The target is the sugar fermentation stimulation protein homolog from Bacillota.

Target sequence: MDKILLPKNTTTASFIKRINRFVATININDQVFRAHVPSSGRMKELLLPGAQVLIAPSPPGGRTDFKLLMVKHHSAWISIDSLLPNRLVKKALQNNSIPELNGYKRVFSEQKYGNSRFDFLLQSDNKADCYLEVKSVTLVESGVARFPDAPSERGSKHLNELVDAVAEGFRGVVMFIVQRSDAVIFSPHERQDEKFTKALGRAVNKGVEVYARQCTVSPAGVILGVNLPVVIEESE

Starting minibinder sequence: MSRRERARRRLSPGEVDLGARLLPFLQRQLDRARETKRRGERIDPRFKRRVTLILRMIDEEVDFTPDQEAEFRALVAALREAFR

Computed backbone of the complex, before any changes:
């Protein structure tokens, strides 16, 4: 079982507002504290005034009192750390629990290709080297997990360079990790970032593999779960 | 080997749980289509195309239990009828 446990010293708080991309204010017993937000994503549907959040104390000497770990949305916990999916995928690769990527003996993190730094390079003695990019997903609308939650040029550039890698004989893979348990499918968010949606469709047509996995999320931790169908609508 | 032959194999709890959530999701799409027609309105062609693609991807990629498969097939037929 591929899982990331949360710190033992977690507690709940009430979200107040996001001061900037990486800092929010929270309320604990009528006192206001600052919390680190470990994601650049906007998460406007989640980080609402009064939302219940799960926090842990920041390391000593930091600029914030706490780190935000999760937010509760309706009855579901949602993990918001954008780097947690990388840790989950690394464990899964080591455990051969991603059937599409089984058999790679050597896993290297943060590997350059062109002007991109991909999350992983996978190597084996008898398979093409594989560049693997992992994307954190926290947005779900009516059962549909969506990425991105804001426009970004970097996502499209990564996809274009994965296409270049495939053209040179590498395997190129994008894996979306949905850090909540209430999705039934994954689809790119065309309305939010049309350029990314088109780049993803082109990448698939050029041989880039695209997968999505959903997580089981609770205050105890995050567990890598089942594949979700990936639905990419083609523009006509 | 057909997708139905693969679906007869034993499913993990996570695979069964996904099937159980997909069917209510599809029912909601059907309810939306039927409500649009009840109001005398035309179904948005983009919605129709999106749902059609979703049905194809589910059929190709998701393993169902036999009971879930029967419900899925009924929903596919009902959605096709609603889209006429």
């Amino acid at each position: 079982m591929d899982k990331i446990l949360l710190p033992k010293n977690t507690t709940t708080a009430s979200f107040i507002k996001r001061i900037n991309r990486f800092v929010a204010t929270i309320n604990i017993n009528d006192q206001v504290f600052r919390a680190h937000v470990p994601s650049s994503g906007r998460m406007k549907e989640l980080l609402l005034p009064g939302a219940q959040v799960l926090i842990a104390p920041s390391p000593p000497g930091g600029r914030t009192d706490f780190k935000l770990l999760m937010v509760k949305h309706h009855s579901a916990w949602i993990s918001i750390d954008s780097l947690l999916p990388n840790r989950l995928v690394k464990k899964a690769l080591q455990n051969n629990s991603i059937p599409e990527l089984n058999g790679y003996k050597r896993v290297f993190s943060e590997q350059k290709y062109g002007n991109s730094r991909f999350d992983f390079l996978l190597q084996s003695d008898n398979k093409a080297d594989c560049y693997l990019e992992v994307k954190s997903v926290t947005l779900v609308e009516s059962g549909v997990a969506r990425f991105p939650d804001a426009p970004s040029e970097r996502g499209s550039k990564h996809l274009n360079e994965l296409v270049d890698a495939v053209a040179e004989g590498f395997r190129g893979v994008v894996m979306f990790i949905v850090q909540r348990s209430d999705a039934v499918i994954f689809s790119p968010h065309e309305r939010q970032d049309e350029k990314f949606t088109k780049a993803l469709g082109r990448a698939v047509n050029k041989g880039v593999e695209v997968y999505a996995r959903q997580c089981t999320v609770s205050p105890a931790g995050v567990i890598l779960g089942v594949n979700l169908p990936v639905v990419i609508e083609e523009s006509e | 080997m057909s997708r139905r032959e693969r679906a007869r194999r034993r499913l993990s709890p996570g695979e069964v749980d996904l099937g159980a959530r997909l069917l209510p999701f599809l029912q909601r799409q059907l309810d939306r289509a039927r409500e649009t027609k009840r109001r005398g309105e035309r179904i948005d062609p983009r919605f129709k195309r999106r749902v059609t693609l979703i049905l194809r991807m589910i059929d190709e990629e998701v393993d169902f239990t036999p009971d879930q498969e029967a419900e899925f097939r009924a929903l596919v037929a009902a959605l096709r009828e609603a889209f006429r």

All structures here are computed, so every effect on binding is a prediction rather than a measurement.

The first design makes the substitution R21E in helix 2 and is expected to be a much weaker binder than the start. Binder R21 only grazes target S181, A183, V184 and Q214, yet with glutamate there, no reliable binding pose emerges. The charge reversal may be responsible, although such light contacts hardly explain so large an effect. The starting design remains the incumbent, the best so far.

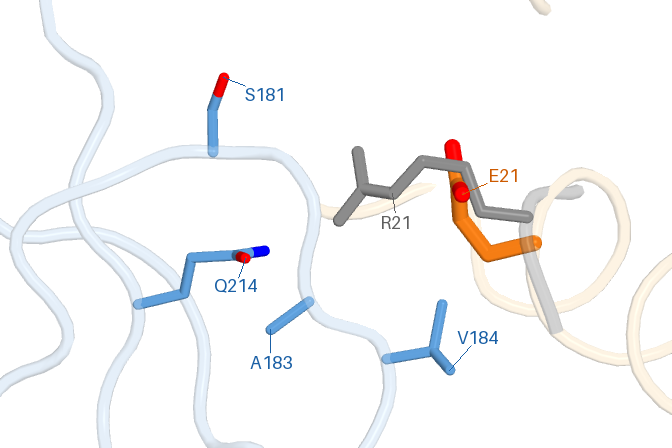
R21E is overlaid on the earlier pose, with the old side chain gray, the new one orange, and target S181, A183, V184 and Q214 blue. Here and below, any dashes link polar atoms that lie close in one sampled model; the text goes by what most predictions agree on, which may be fewer bonds.

L22E, one position along, is also expected to give a much weaker binder. The incumbent's leucine rests against target V184, whereas the glutamate variant cannot be placed with confidence. A likely reason is that a carboxylate pressed against valine gives up water without gaining a polar partner.

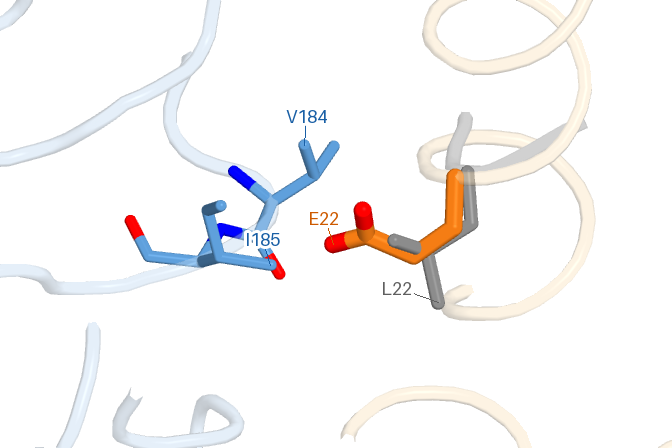
L22E is overlaid on the earlier pose beside target V184 and I185.

With M57F in helix 3, the prediction is a weaker binder. Methionine contacts target V231, and phenylalanine reaches P229 as well. However, the pose shifts: binder F25 gains target G143, while binder L18, I54 and V62 lose target V184, V231 and P229, respectively. The rigid ring seems to make room for itself at its neighbors' expense.

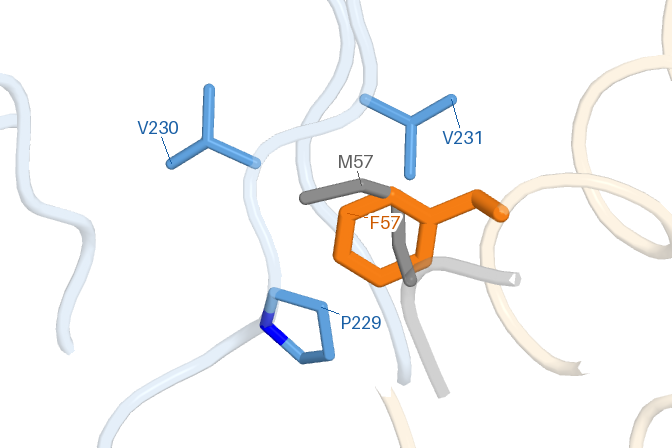
M57F is shown with target P229, V230 and V231.

The design carrying E61F, also in helix 3, is expected to be a much weaker binder. Glutamate skims target P229 and V230, and phenylalanine leaves the binder without a convincing pose. This peripheral position may prefer a polar side chain, but its sparse contacts do not settle the cause.

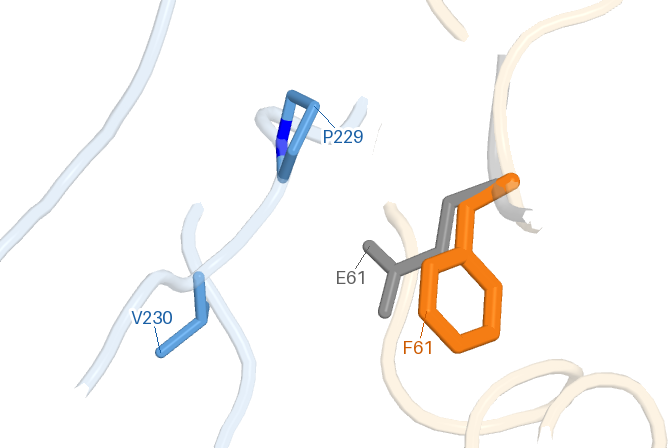
E61F is overlaid on the earlier pose near target P229 and V230.

Combining E15Q, L18K and E61Q is predicted to make a much weaker binder. In the incumbent, L18 lies against target V184, V226 and L228, while E15 brushes target V226 and E61 brushes target P229 and V230. The variant has no dependable pose. Placing lysine's charge on a hydrophobic patch is a plausible cause, though this design cannot separate the three substitutions.

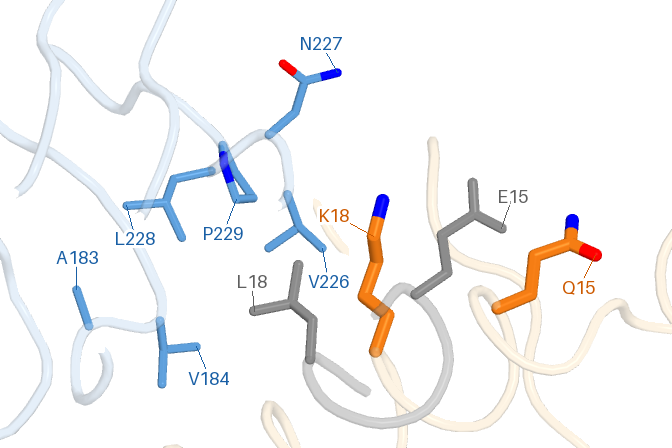
L18K and E15Q are shown with target residues including V184, V226 and L228.

M57T is expected to yield a stronger binder. Threonine keeps methionine's contact with target V231 and adds P229, which binder V62 no longer touches. Phenylalanine also reaches P229, so that contact alone cannot explain the gain. More likely, a compact side chain fits here without displacing the rest of the interface. This design becomes the incumbent, and M57T is carried forward.

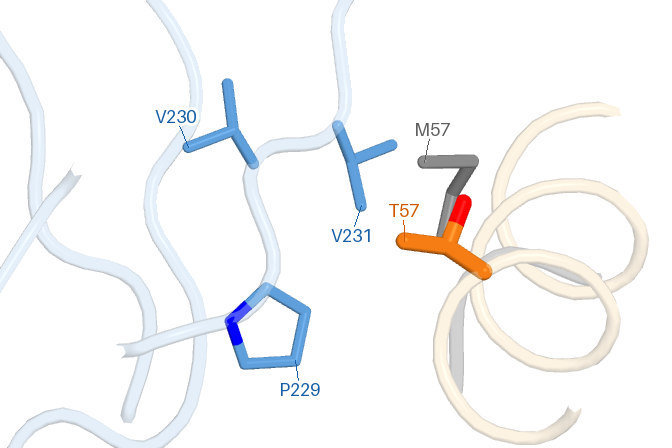
M57T is shown with target P229, V230 and V231.

Together, L18V, R21K and I58P are expected to produce a much weaker binder than the new incumbent. Binder position 18 trades target V184 for P229. Lysine keeps arginine's hydrogen bond to the target S181 backbone, adds one to the A183 backbone and touches V184, while position 58 stays marginal. The pose shifts, separating binder F25 from target V144 and binder I54 from target V231. Proline lacks a backbone NH and may distort helix 3, but its effect is not isolated.

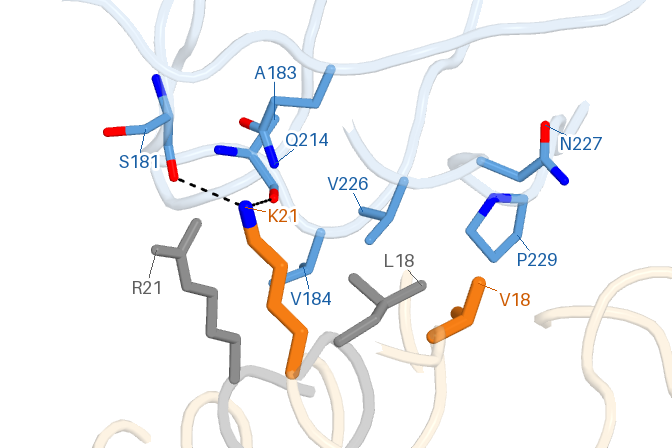
R21K and L18V are shown with target residues including S181, A183, V184 and P229.

With E61Q alone, the binder is expected to be about as strong as the incumbent. Glutamine turns glutamate's glancing approach to target P229 and V230 into a hydrogen bond with the V230 backbone. Such a bond may do little more than replace one to water. The incumbent is retained.

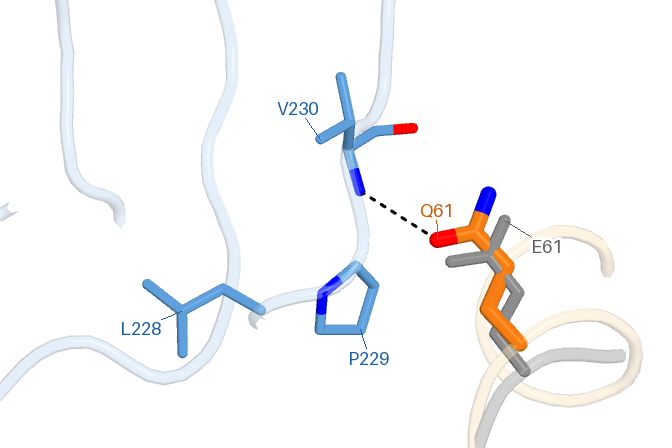
E61Q is shown with target L228, P229 and V230.

A design with R10K, R50A and T57Q is predicted to be a much weaker binder. Loop position 10 has no lasting target contact in either form. Alanine removes the positive charge of binder R50 from beside target R146, but gives up most of its contact with target E233. Binder Q57 exchanges target P229 for V230, bonding to its backbone, and keeps V231. Elsewhere, binder F25 and V62 gain contacts, while I54 loses target V231. The result fits a preference for a compact residue at 57 without proving it.

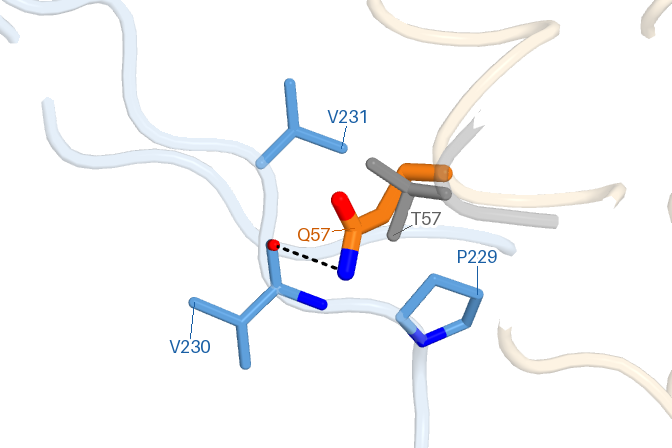
T57Q is shown with target P229, V230 and V231.

A7S, R50S and E61Q together are expected to make a stronger binder. Position 7, in helix 1, has no steady contact before or after. Binder R50 lies against target E233 and near the like charge of R146, whereas S50 hydrogen-bonds to the target E141 backbone. Binder Q61 again bonds to the target V230 backbone, and the binder adopts a different pose. Since E61Q alone changes little, trading repulsion for a hydrogen bond at 50 is an attractive explanation, but R50S is not tested alone. All three substitutions join M57T in the new incumbent.

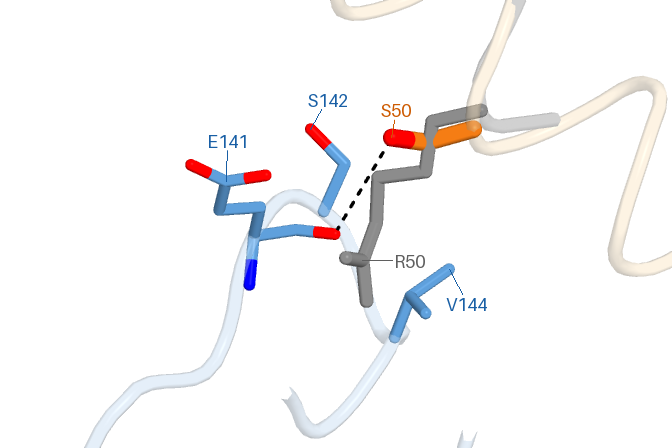
R50S is shown with target E141, S142 and V144, with the old binder overlaid on the new pose.

R32E, in helix 2, is expected to make the binder neither stronger nor weaker. Neither side chain holds a contact with the target, which probably explains why this charge reversal is tolerated. The substitution is not kept.

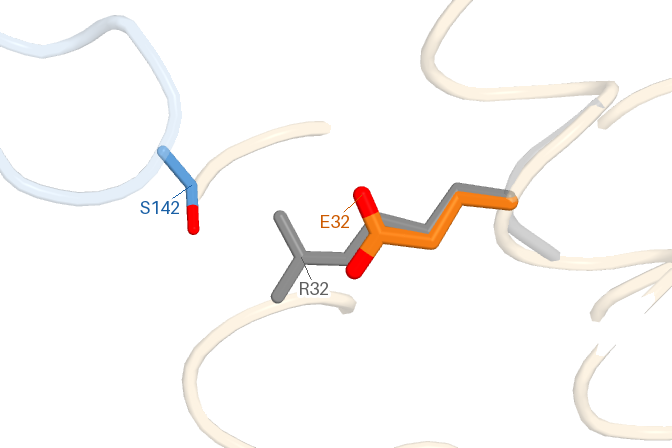
R32E is shown with target S142.

For A74R in helix 4, the expectation is a binder of about the same strength. Both alanine and arginine stay clear of the target. The pose shifts and binder R49 comes to rest against target R191, with no evident net benefit, so the incumbent stands.

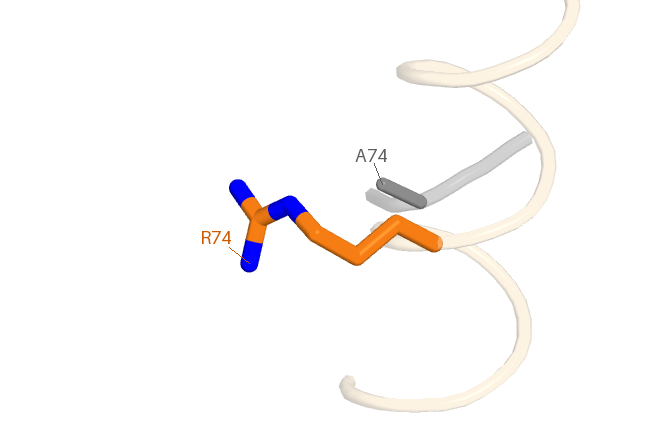
A74R is shown with no target residue close enough to draw.

The combination of R32P, I54A and V62E is expected to be a weaker binder. Binder I54 nestles among target G143, V144, V184 and I185, while alanine scarcely reaches I185. Position 32 remains out of contact, and position 62 loses its faint touch on target P229. In the shifted pose, binder R10 and L11 meet the target, but R21 and Q61 lose their hydrogen bonds to its backbone. Lost hydrophobic packing and a proline in helix 2 could both contribute.

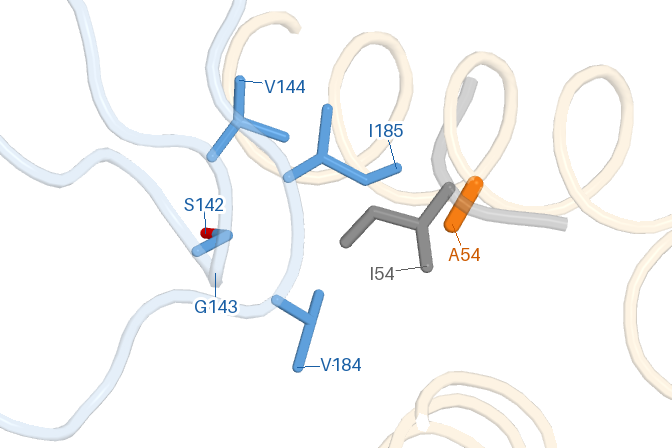
I54A is shown with target S142, G143, V144, V184 and I185.

L53Y, in helix 3, is predicted to give a weaker binder. Leucine lies against target I185, V231 and E233. Tyrosine keeps only E233 of these and reaches target E234, forming hydrogen bonds there. The pose shifts, and binder S50 loses its bond to target E141. Polar contacts near the target's chain end apparently do not repay the loss of hydrophobic packing.

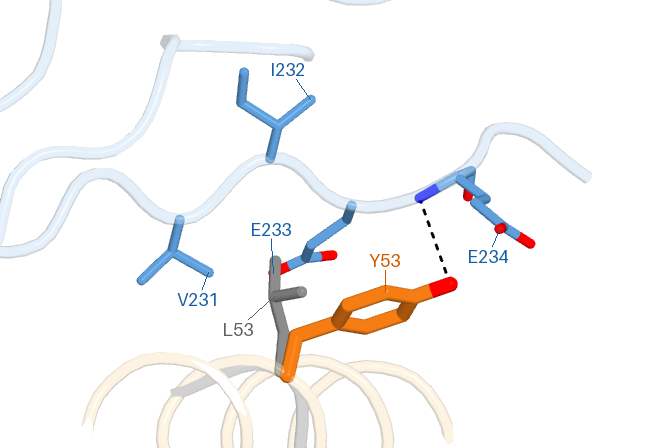
L53Y is shown with target V231, I232, E233 and E234, with the old binder overlaid on the new pose.

With L18S, R32S and L53W, the design is expected to be a much weaker binder. Positions 18 and 32 lack steady target contacts in both incumbent and variant. Tryptophan keeps leucine's partners, adds target V144 and S187, and hydrogen-bonds to target E233. Yet the pose shifts: binder residues 6 to 8 engage the target, S50 and Q61 lose their hydrogen bonds, and I54 leaves target I185. The large ring may displace helix 3, or L18S may loosen the binder's own fold; the effects cannot be separated.

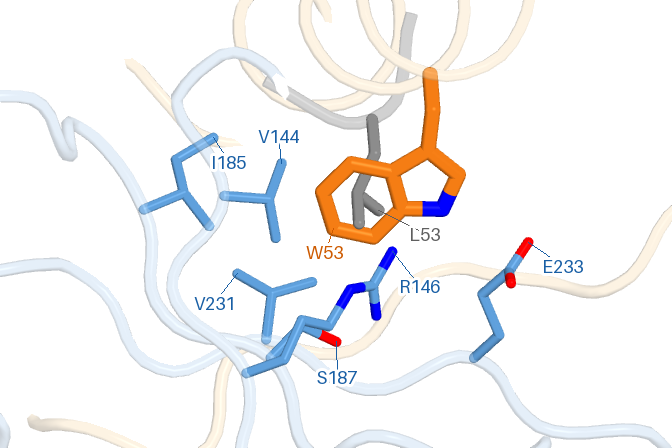
L53W is shown with target V144, R146, I185, S187, V231 and E233.

The best design overall carries A7S, R50S, M57T and E61Q. It is expected to be a much stronger binder than the start, and its interface is modeled with confidence.

Final sequence: MSRRERSRRRLSPGEVDLGARLLPFLQRQLDRARETKRRGERIDPRFKRSVTLILRTIDEQVDFTPDQEAEFRALVAALREAFR

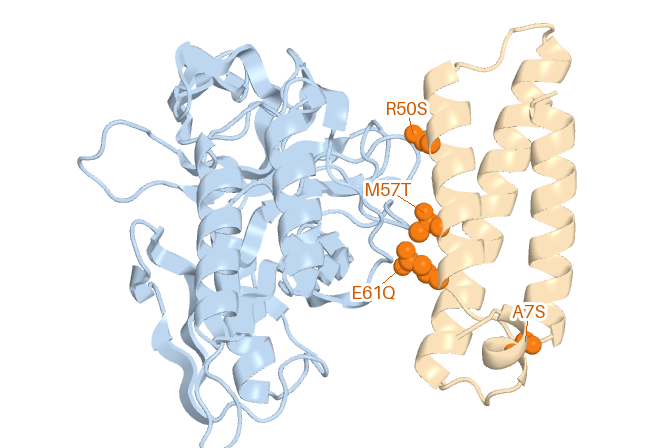
The final complex shows the target in pale blue and the binder in pale orange, with the side chains from A7S, R50S, M57T and E61Q as orange spheres.

For this target, the predictions favor a hydrophobic center presented by helices 2 and 3. Binder L22 and F25 cover target V184, with F25 also touching G143. Binder I54 fits against target G143, V144, V184 and I185, and binder L53 spans target I185, V231 and E233. Leucine suits position 53, while position 57 does best with compact threonine, which sits against target I185 and V231 in the final pose.

Around that center, the predictions favor polar side chains that bond to the target's backbone: binder R21 to A183, S50 to E141 and Q61 to V230, although E61Q alone brings no gain. They disfavor glutamate at 21 or 22 and the aromatic rings tried at 53, 57 and 61. On the less certain evidence of combined substitutions, they also disfavor prolines within the helices, shortening I54, and positive charge beside target R146. Above all, they favor side chains that fit without disturbing the packing of their neighbors.